User: The target is pyruvate kinase from Reinekea blandensis.

Target sequence: MNAGNLRVTESVCKSAVNIAQDLSVDLIVVATEHGKSVKSVRKYFPRAQILALTRSTKTAQHLCLTKGVTTSHVEPFESSDSLYEKAKEKALQYGLAKSGDTIVVVAGALFESTNTVSVQIID

Starting minibinder: GDDEEEEDEEEEELEKQAKKAVKSLIKSAASLMKRVAKYKKSGGKGKDKKADKKYAKKVKKAVKILAKYHKEFAKALKDLAEEEDDD

This is the structural model for those sequences.
Amino acid sequence: MNAGNLRVTESVCKSAVNIAQDLSVDLIVVATEHGKSVKSVRKYFPRAQILALTRSTKTAQHLCLTKGVTTSHVEPFESSDSLYEKAKEKALQYGLAKSGDTIVVVAGALFESTNTVSVQIID
Amino acid sequence: GDDEEEEDEEEEELEKQAKKAVKSLIKSAASLMKRVAKYKKSGGKGKDKKADKKYAKKVKKAVKILAKYHKEFAKALKDLAEEEDDD
């Protein structure tokens, strides 16, 4: 893992927290394979709650022990749109958001390197 | 040499990741703009004008914030490219 990729991931996570606070968002959804992006988001002290989505049972078990993080194990996705819809679905399922709420989703494509931020409004 | 190739590959990957981050902000903003148009067609002229206005205002604010961070990322990428051209 090179230093440049770590900087992008940190920048994306920092931006996600800033965007969430600028928009008064109460939930950041983080799609992560190994939990690193959850740790990166938490480092910037979000007011928002964190919902972690992971396809790794091991990561899900690990993150369940992390204070302030709700974790959902999910099946792999075929696209970013499917990820965003699952994020909204899980946010509603866990009572972390309601219809009409704005949420921030942080991901890498298909759970790869964290390099995307999206703002979603739940239907 | 090998060192130059390795540094070029790292720089290419960094640029690729930065471009993905920039692109994600644009896509998010575009998606939200589409939702405003769709909302106005299906429900926005209707029974609760205050809710319609609140929804549009929420989307406008989100798009503005996304544009801010897109601009910051795009500037960083441009500055990196210009630095290489200077010398």

All structures and effects of swaps here are computed predictions, not measurements.

The first candidate is I65Y. In the binder's second helix, Ile65 rests against the target's Ile19, Asp22 and Leu23. What does tyrosine do there?

Advisor: It is expected to reduce affinity sharply, so the starting design remains the running best. The binder no longer has a reliable placement, probably because the ring is too bulky for the space against this target helix.

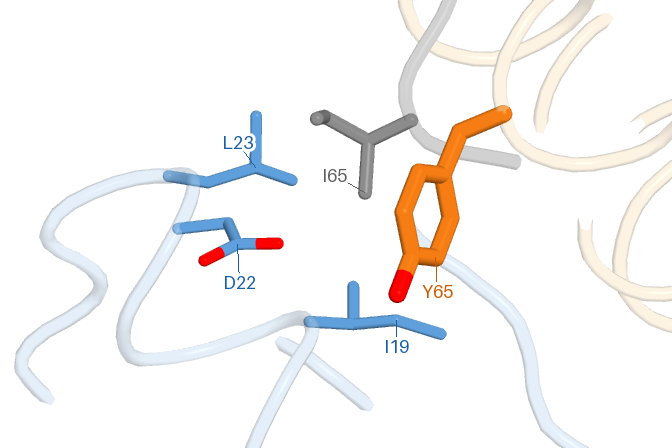
I65Y is overlaid on the earlier pose by target Ile19, Asp22 and Leu23, with the old side chain gray, the new one orange and target residues blue. In every panel, a dashed line is a polar contact in that particular model; the description keeps to bonds found in a majority of the models.

User: What about K20I, in the first helix, where the lysine lies against target Asn115?

Advisor: This swap is expected to enhance affinity and gives a new running best. Ile20 touches the same Asn115, so the contacts alone don't explain the gain. A shorter, less flexible side chain may cost less to hold in place.

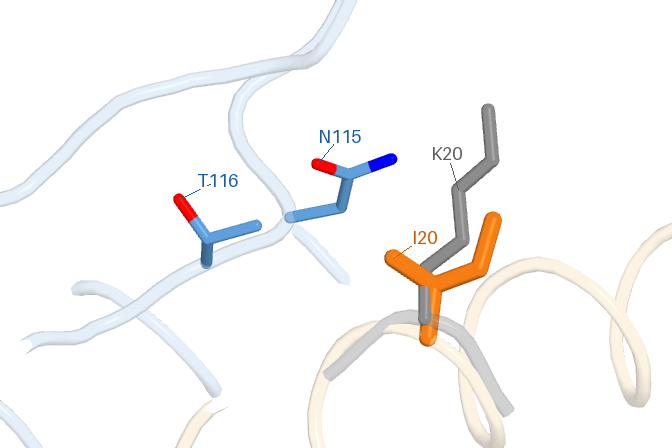
K20I is shown beside target Asn115 and Thr116.

User: Next come I20Y, Y55I and A62G. The old residues touch target Asn115, Ile121 and Leu23, respectively.

Advisor: Together they are expected to reduce affinity, and none is kept. Tyr20 still meets target Asn115, but Ile55 and Gly62 only graze their partners, and binder Lys58 loses contact with target Ile121. Thinner packing may be responsible, and glycine also tends to loosen helices.

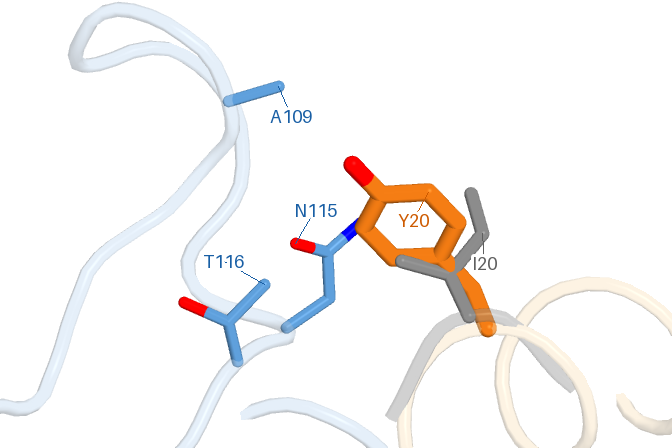
I20Y is shown with target Ala109, Asn115 and Thr116.

User: How about S28W with R35H? Ser28 touches target Ser118 and hydrogen-bonds to the Val119 backbone. Arg35, near the target's like-charged Lys88, touches Ile121, bonds to its backbone and forms a salt bridge with Asp123.

Advisor: The pair is expected to reduce affinity greatly and is dropped. No dependable complex emerges. Tryptophan may crowd the target strand, and mostly neutral histidine is a poor salt-bridge partner, but the effects can't be separated.

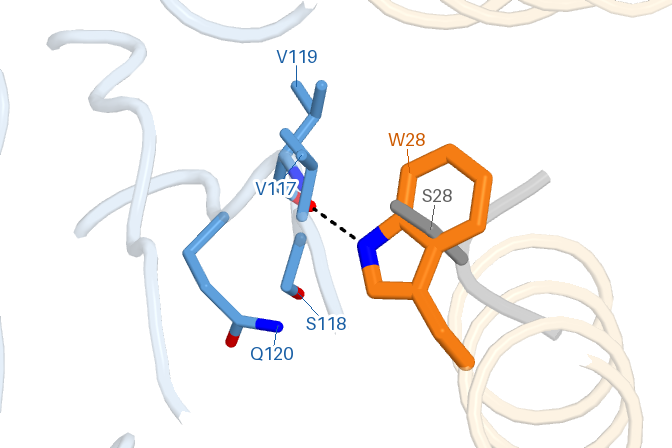
S28W is shown along target Val117, Ser118, Val119 and Gln120.

User: Another candidate combines A18K, L25Y, K61R and L66S. Ala18 grazes target Val8, while Leu25, Lys61 and Leu66 rest on target Val117, Leu23 and Val119, respectively.

Advisor: A large reduction in affinity is expected, so the running best stands. Tyr25 gains a hydrogen bond to target Ser15, and Arg61 one to the target's Asp22 backbone, while binder Leu77 and Leu80 reach target Val8 and Arg7. However, Lys18 has no stable partner, Ser66 hardly reaches target Val119, and binder Tyr55 leaves target Ile121. The lost nonpolar packing plausibly outweighs the additions.

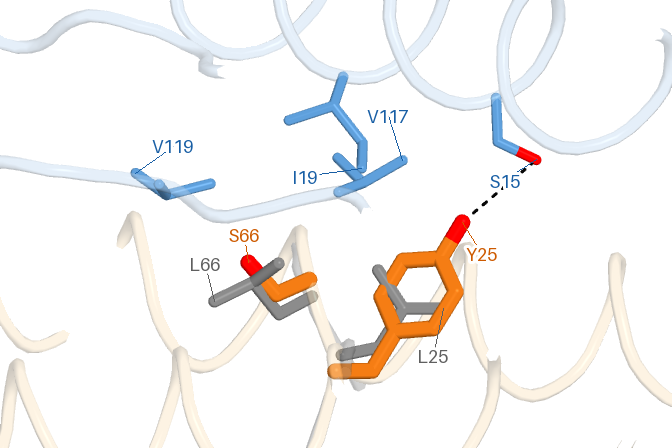
L25Y and L66S are shown with target Ser15, Ile19, Val117 and Val119.

User: And A21V, S24N, K49V and K61A? Ala21 shares a backbone hydrogen bond with target Asn115. Ser24 touches target Thr116 and bonds to the Val117 backbone. Lys49 has no lasting contact, and Lys61 meets target Leu23.

Advisor: These are expected to reduce affinity severely and are discarded. The binding position becomes uncertain, leaving the cause open. Asparagine may fit poorly where serine approaches the strand so closely.

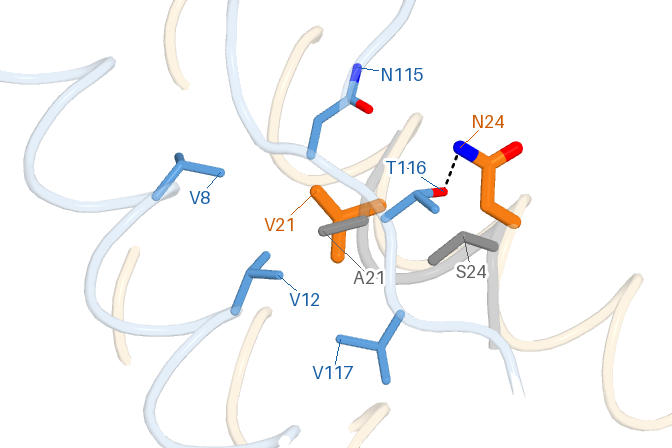
A21V and S24N are shown with target Val8, Val12, Asn115, Thr116 and Val117.

User: What does L32Y do alone? Leu32 sits against target Val119 and Ile121.

Advisor: It is expected to reduce affinity steeply, so leucine stays. The binder finds no convincing docking position, suggesting that this nonpolar patch cannot accommodate a longer ring with a polar tip.

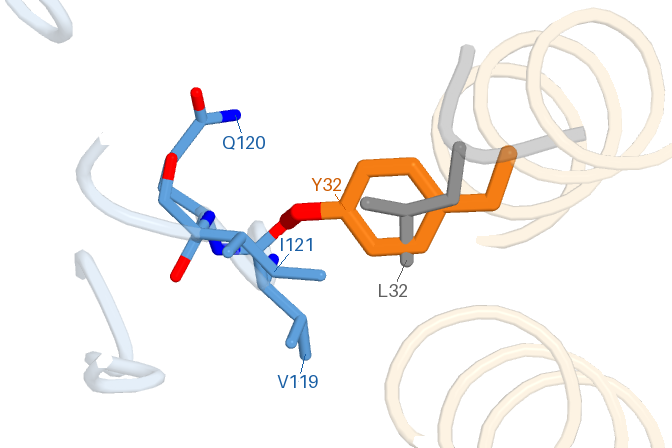
L32Y is shown near target Val119, Gln120 and Ile121.

User: Consider L66F with Y69N. Leu66 contacts target Val119, and Tyr69 covers target Asn18, Ile19 and Asp22, hydrogen-bonding to that aspartate.

Advisor: This candidate is expected to reduce affinity greatly and is set aside. Its placement is too uncertain to read contacts from. Phenylalanine could overfill one site, while asparagine could leave the other uncovered.

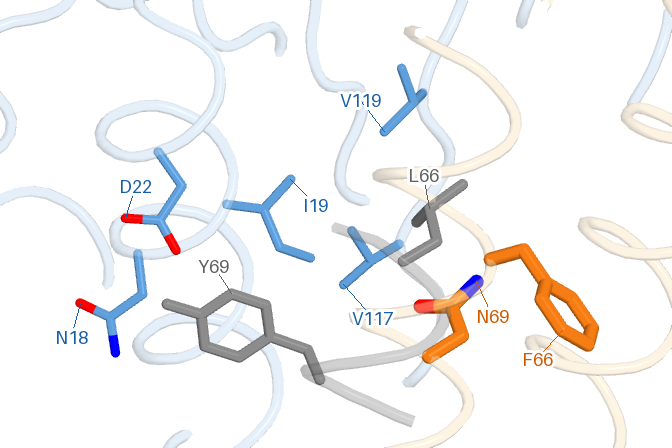
Y69N and L66F are overlaid on the earlier pose by target Asn18, Ile19, Asp22, Val117 and Val119.

User: What about A21V, Y55L and F73H? Ala21 has its backbone bond to target Asn115, Tyr55 touches target Ile121, and Phe73 lies on target Ser11 and Val12.

Advisor: The trio is expected to enhance affinity and joins Ile20 in the running best. Val21 keeps the backbone bond and adds packing against target Val12 and Asn115. Leu55 still meets target Ile121, and His73 touches target Ser11 while hydrogen-bonding to Ser15. Binder Lys58 and Ala62 lose their packing on target Ile121 and Leu23. Matching valine with valine and histidine with serine may help, though no swap is isolated.

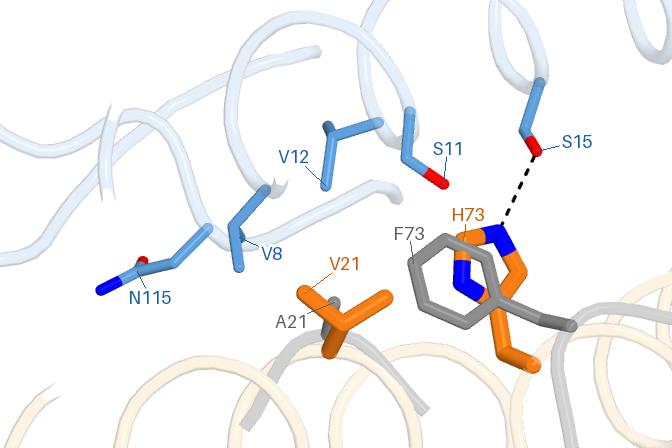
F73H and A21V are shown with target Val8, Ser11, Val12, Ser15 and Asn115.

User: Next are L14A and D79E. Leu14 touches target Gly4, and Asp79 has no regular partner.

Advisor: Affinity is expected to stay about the same, and neither is adopted. Ala14 still meets target Gly4, and binder Glu10 picks up target Asn2, so leucine's bulk seems dispensable.

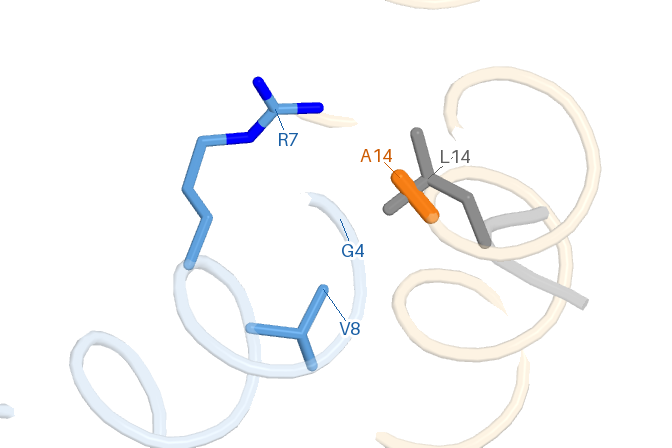
L14A is shown beside target Gly4, Arg7 and Val8.

User: How about L14E with R35K? Leu14 touches target Gly4, while Arg35 engages target Ile121 and Asp123.

Advisor: These swaps are expected to enhance affinity, and both enter the running best. Glu14 keeps the contact with target Gly4 and forms a salt bridge with Arg7. Binder Glu10 also pairs with that arginine, and binder Glu13 reaches target Asn5. Lys35 preserves the old contacts. The new charge pairing is the likeliest explanation, though lysine may contribute.

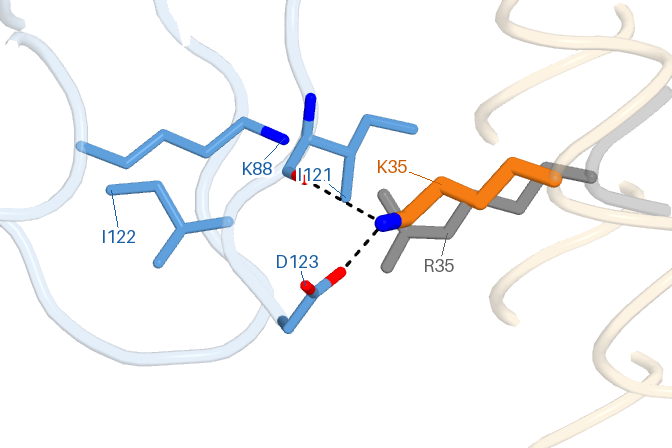
R35K is shown with target Lys88, Ile121, Ile122 and Asp123.

User: And K54R, at a second-helix position with no persistent target contact?

Advisor: Expected affinity is essentially unchanged, so lysine stays. Arg54 finds no partner either. The bridge from binder Glu10 to target Arg7 disappears, hinting that it matters little.

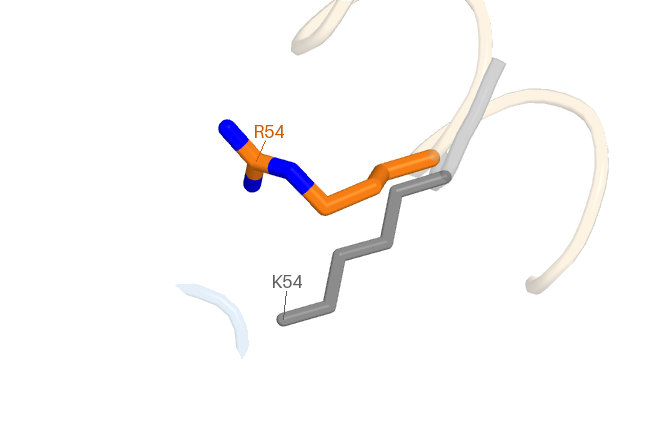
K54R is shown with no target residue close enough to draw.

User: What of Q17W, L32I, K35V and L66F? Gln17 touches target Asn5 and Val8 and hydrogen-bonds to Asn115. Leu32 and Leu66 share target Val119, Leu32 and Lys35 share target Ile121, and Lys35 pairs with target Asp123.

Advisor: They are expected to reduce affinity drastically, and all are dropped. No trustworthy arrangement is predicted. Valine cannot form the salt bridge, and the other swaps may distort close packing, but the blame can't be assigned.

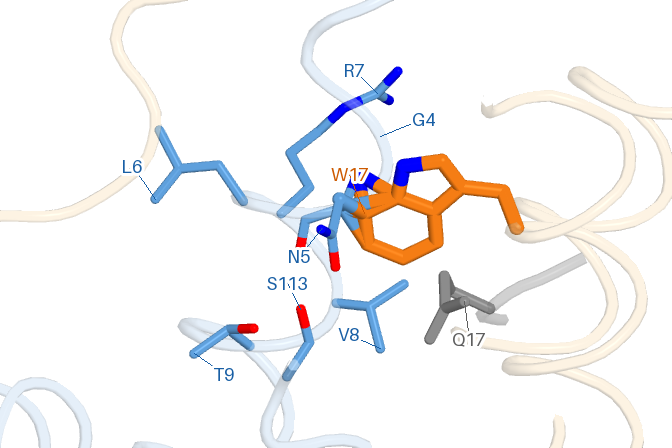
Q17W is shown among target Gly4, Asn5, Leu6, Arg7, Val8, Thr9 and Ser113.

User: Then L32M, V59L and H73L? Leu32 contacts target Val119 and Ile121, Val59 just brushes that isoleucine, and His73 touches target Ser11 and bonds to Ser15.

Advisor: This set is expected to reduce affinity strongly, leaving the running best in place. The binder's position is unresolved. Leu73 cannot supply histidine's hydrogen bond, and the other swaps might disturb the fit around target Ile121.

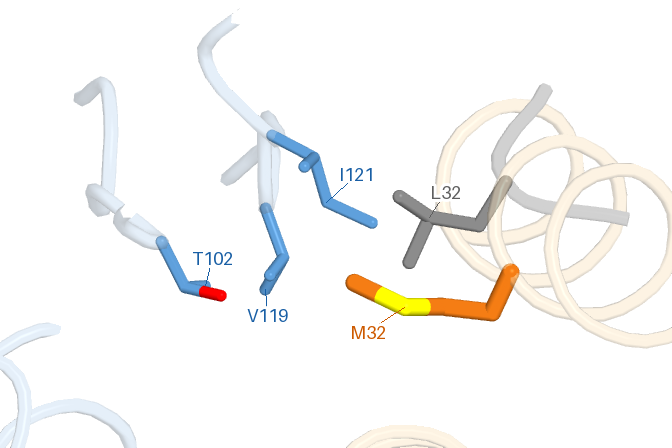
L32M is shown with target Thr102, Val119 and Ile121.

User: What happens with L32R and Y69F? Leu32 covers target Val119 and Ile121, while Tyr69 touches target Asn18 and Ile19 and bonds to Asp22.

Advisor: A steep reduction in affinity is expected, so neither is kept. The complex cannot be modelled reliably. Arginine would put charge on a nonpolar patch, and phenylalanine lacks the bonding hydroxyl. Either could hurt.

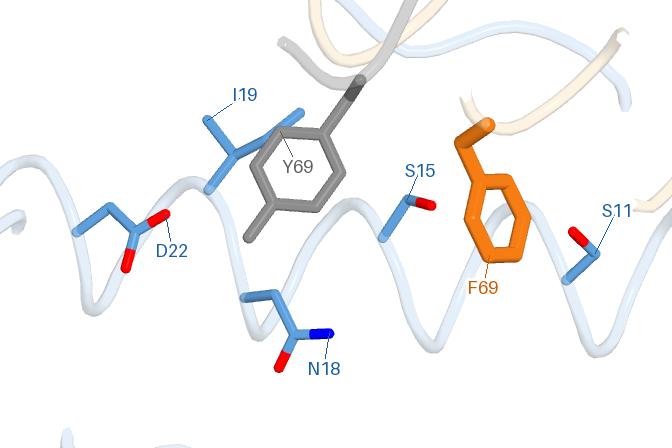
Y69F is overlaid on the earlier pose by target Ser11, Ser15, Asn18, Ile19 and Asp22.

User: How does K58R fare? Lys58 hydrogen-bonds to the backbone of target Gly100.

Advisor: It is expected to leave affinity about level, and the running best holds. Arg58 keeps that bond and adds one to target Thr102. Binder Ala62 regains target Leu23 while binder Leu55 loses target Ile121, so the changes may cancel.

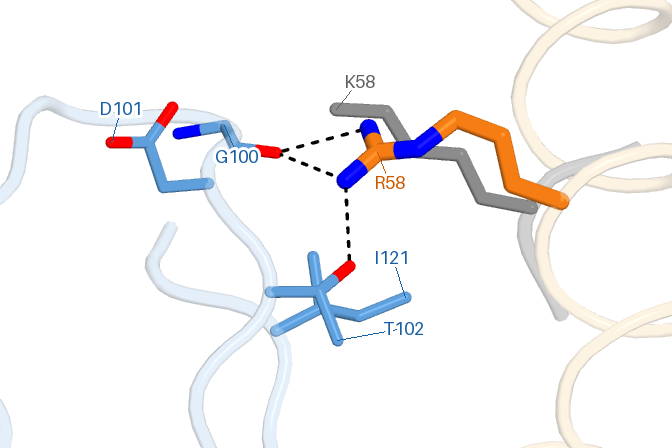
K58R is shown with target Gly100, Asp101, Thr102 and Ile121.

User: And E10A, S28N, K58R and V59A together? Glu10 touches target Ala3 and pairs with Arg7. Ser28 bonds to target Ser118 and the Val119 backbone, Lys58 bonds to target Gly100, and Val59 skims target Ile121.

Advisor: This candidate is expected to enhance affinity and becomes the running best. Asn28 keeps serine's bonds and adds packing on target Val119. Ala10 retains only target Ala3, while Arg58 and Ala59 behave like their predecessors. Binder Glu13 and Tyr39 gain hydrogen bonds to target Asn5 and Asp123. In exchange, binder Val21 and Ser24 lose their bonds to the target backbone, and Lys35 its packing on target Ile121. A small shift along the strand may improve the fit, but no single swap can take the credit.

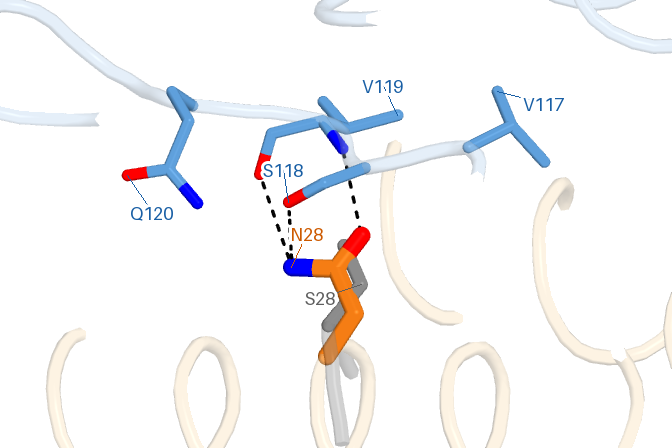
S28N is shown along target Val117, Ser118, Val119 and Gln120.

User: Which design is best overall?

Advisor: The one carrying E10A, L14E, K20I, A21V, S28N, R35K, Y55L, K58R, V59A and F73H. Its interface is confidently predicted, and the swaps together are expected to enhance affinity greatly over the start.

Final sequence: GDDEEEEDEAEEEEEKQAKIVVKSLIKNAASLMKKVAKYKKSGGKGKDKKADKKLAKRAKKAVKILAKYHKEHAKALKDLAEEEDDD

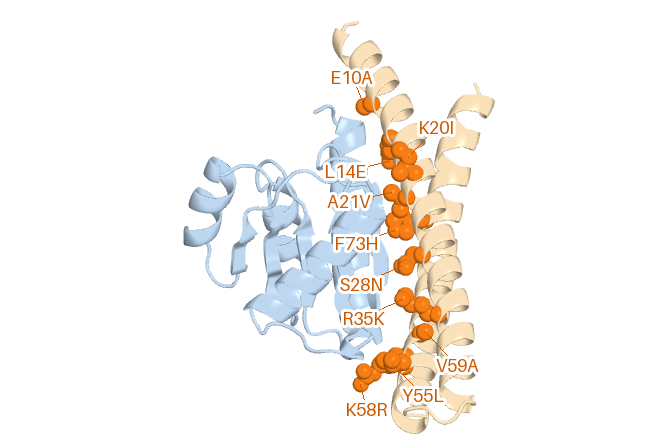
The final complex shows the target in pale blue and the binder in pale orange, with changed side chains as orange spheres.

User: What does this target want from a binder?

Advisor: The predictions favor a closely fitted aliphatic center: binder Leu32 and Leu66 on the target's Val119 and Ile121 patch, and binder Ile65 against target Ile19 and Leu23. Along the target strand, they favor branched nonpolar residues at binder positions 20 and 21, and compact hydrogen-bonding ones at 24 and 28.

Around that center, they favor complementary polar groups: binder Glu14 for target Arg7, a positive residue at 35 for target Asp123, Tyr69 and Lys68 for target Asp22, and His73 for target Ser15. Most of these preferences rest on grouped swaps or modelled contacts.

The clearest thing to avoid is tyrosine at binder position 32 or 65. Every candidate replacing Leu32, Leu66 or Tyr69 is predicted to bind far more weakly, as is the one with tryptophan at 28, though most carry other swaps too. Extra hydrogen bonds seem a poor trade for central packing.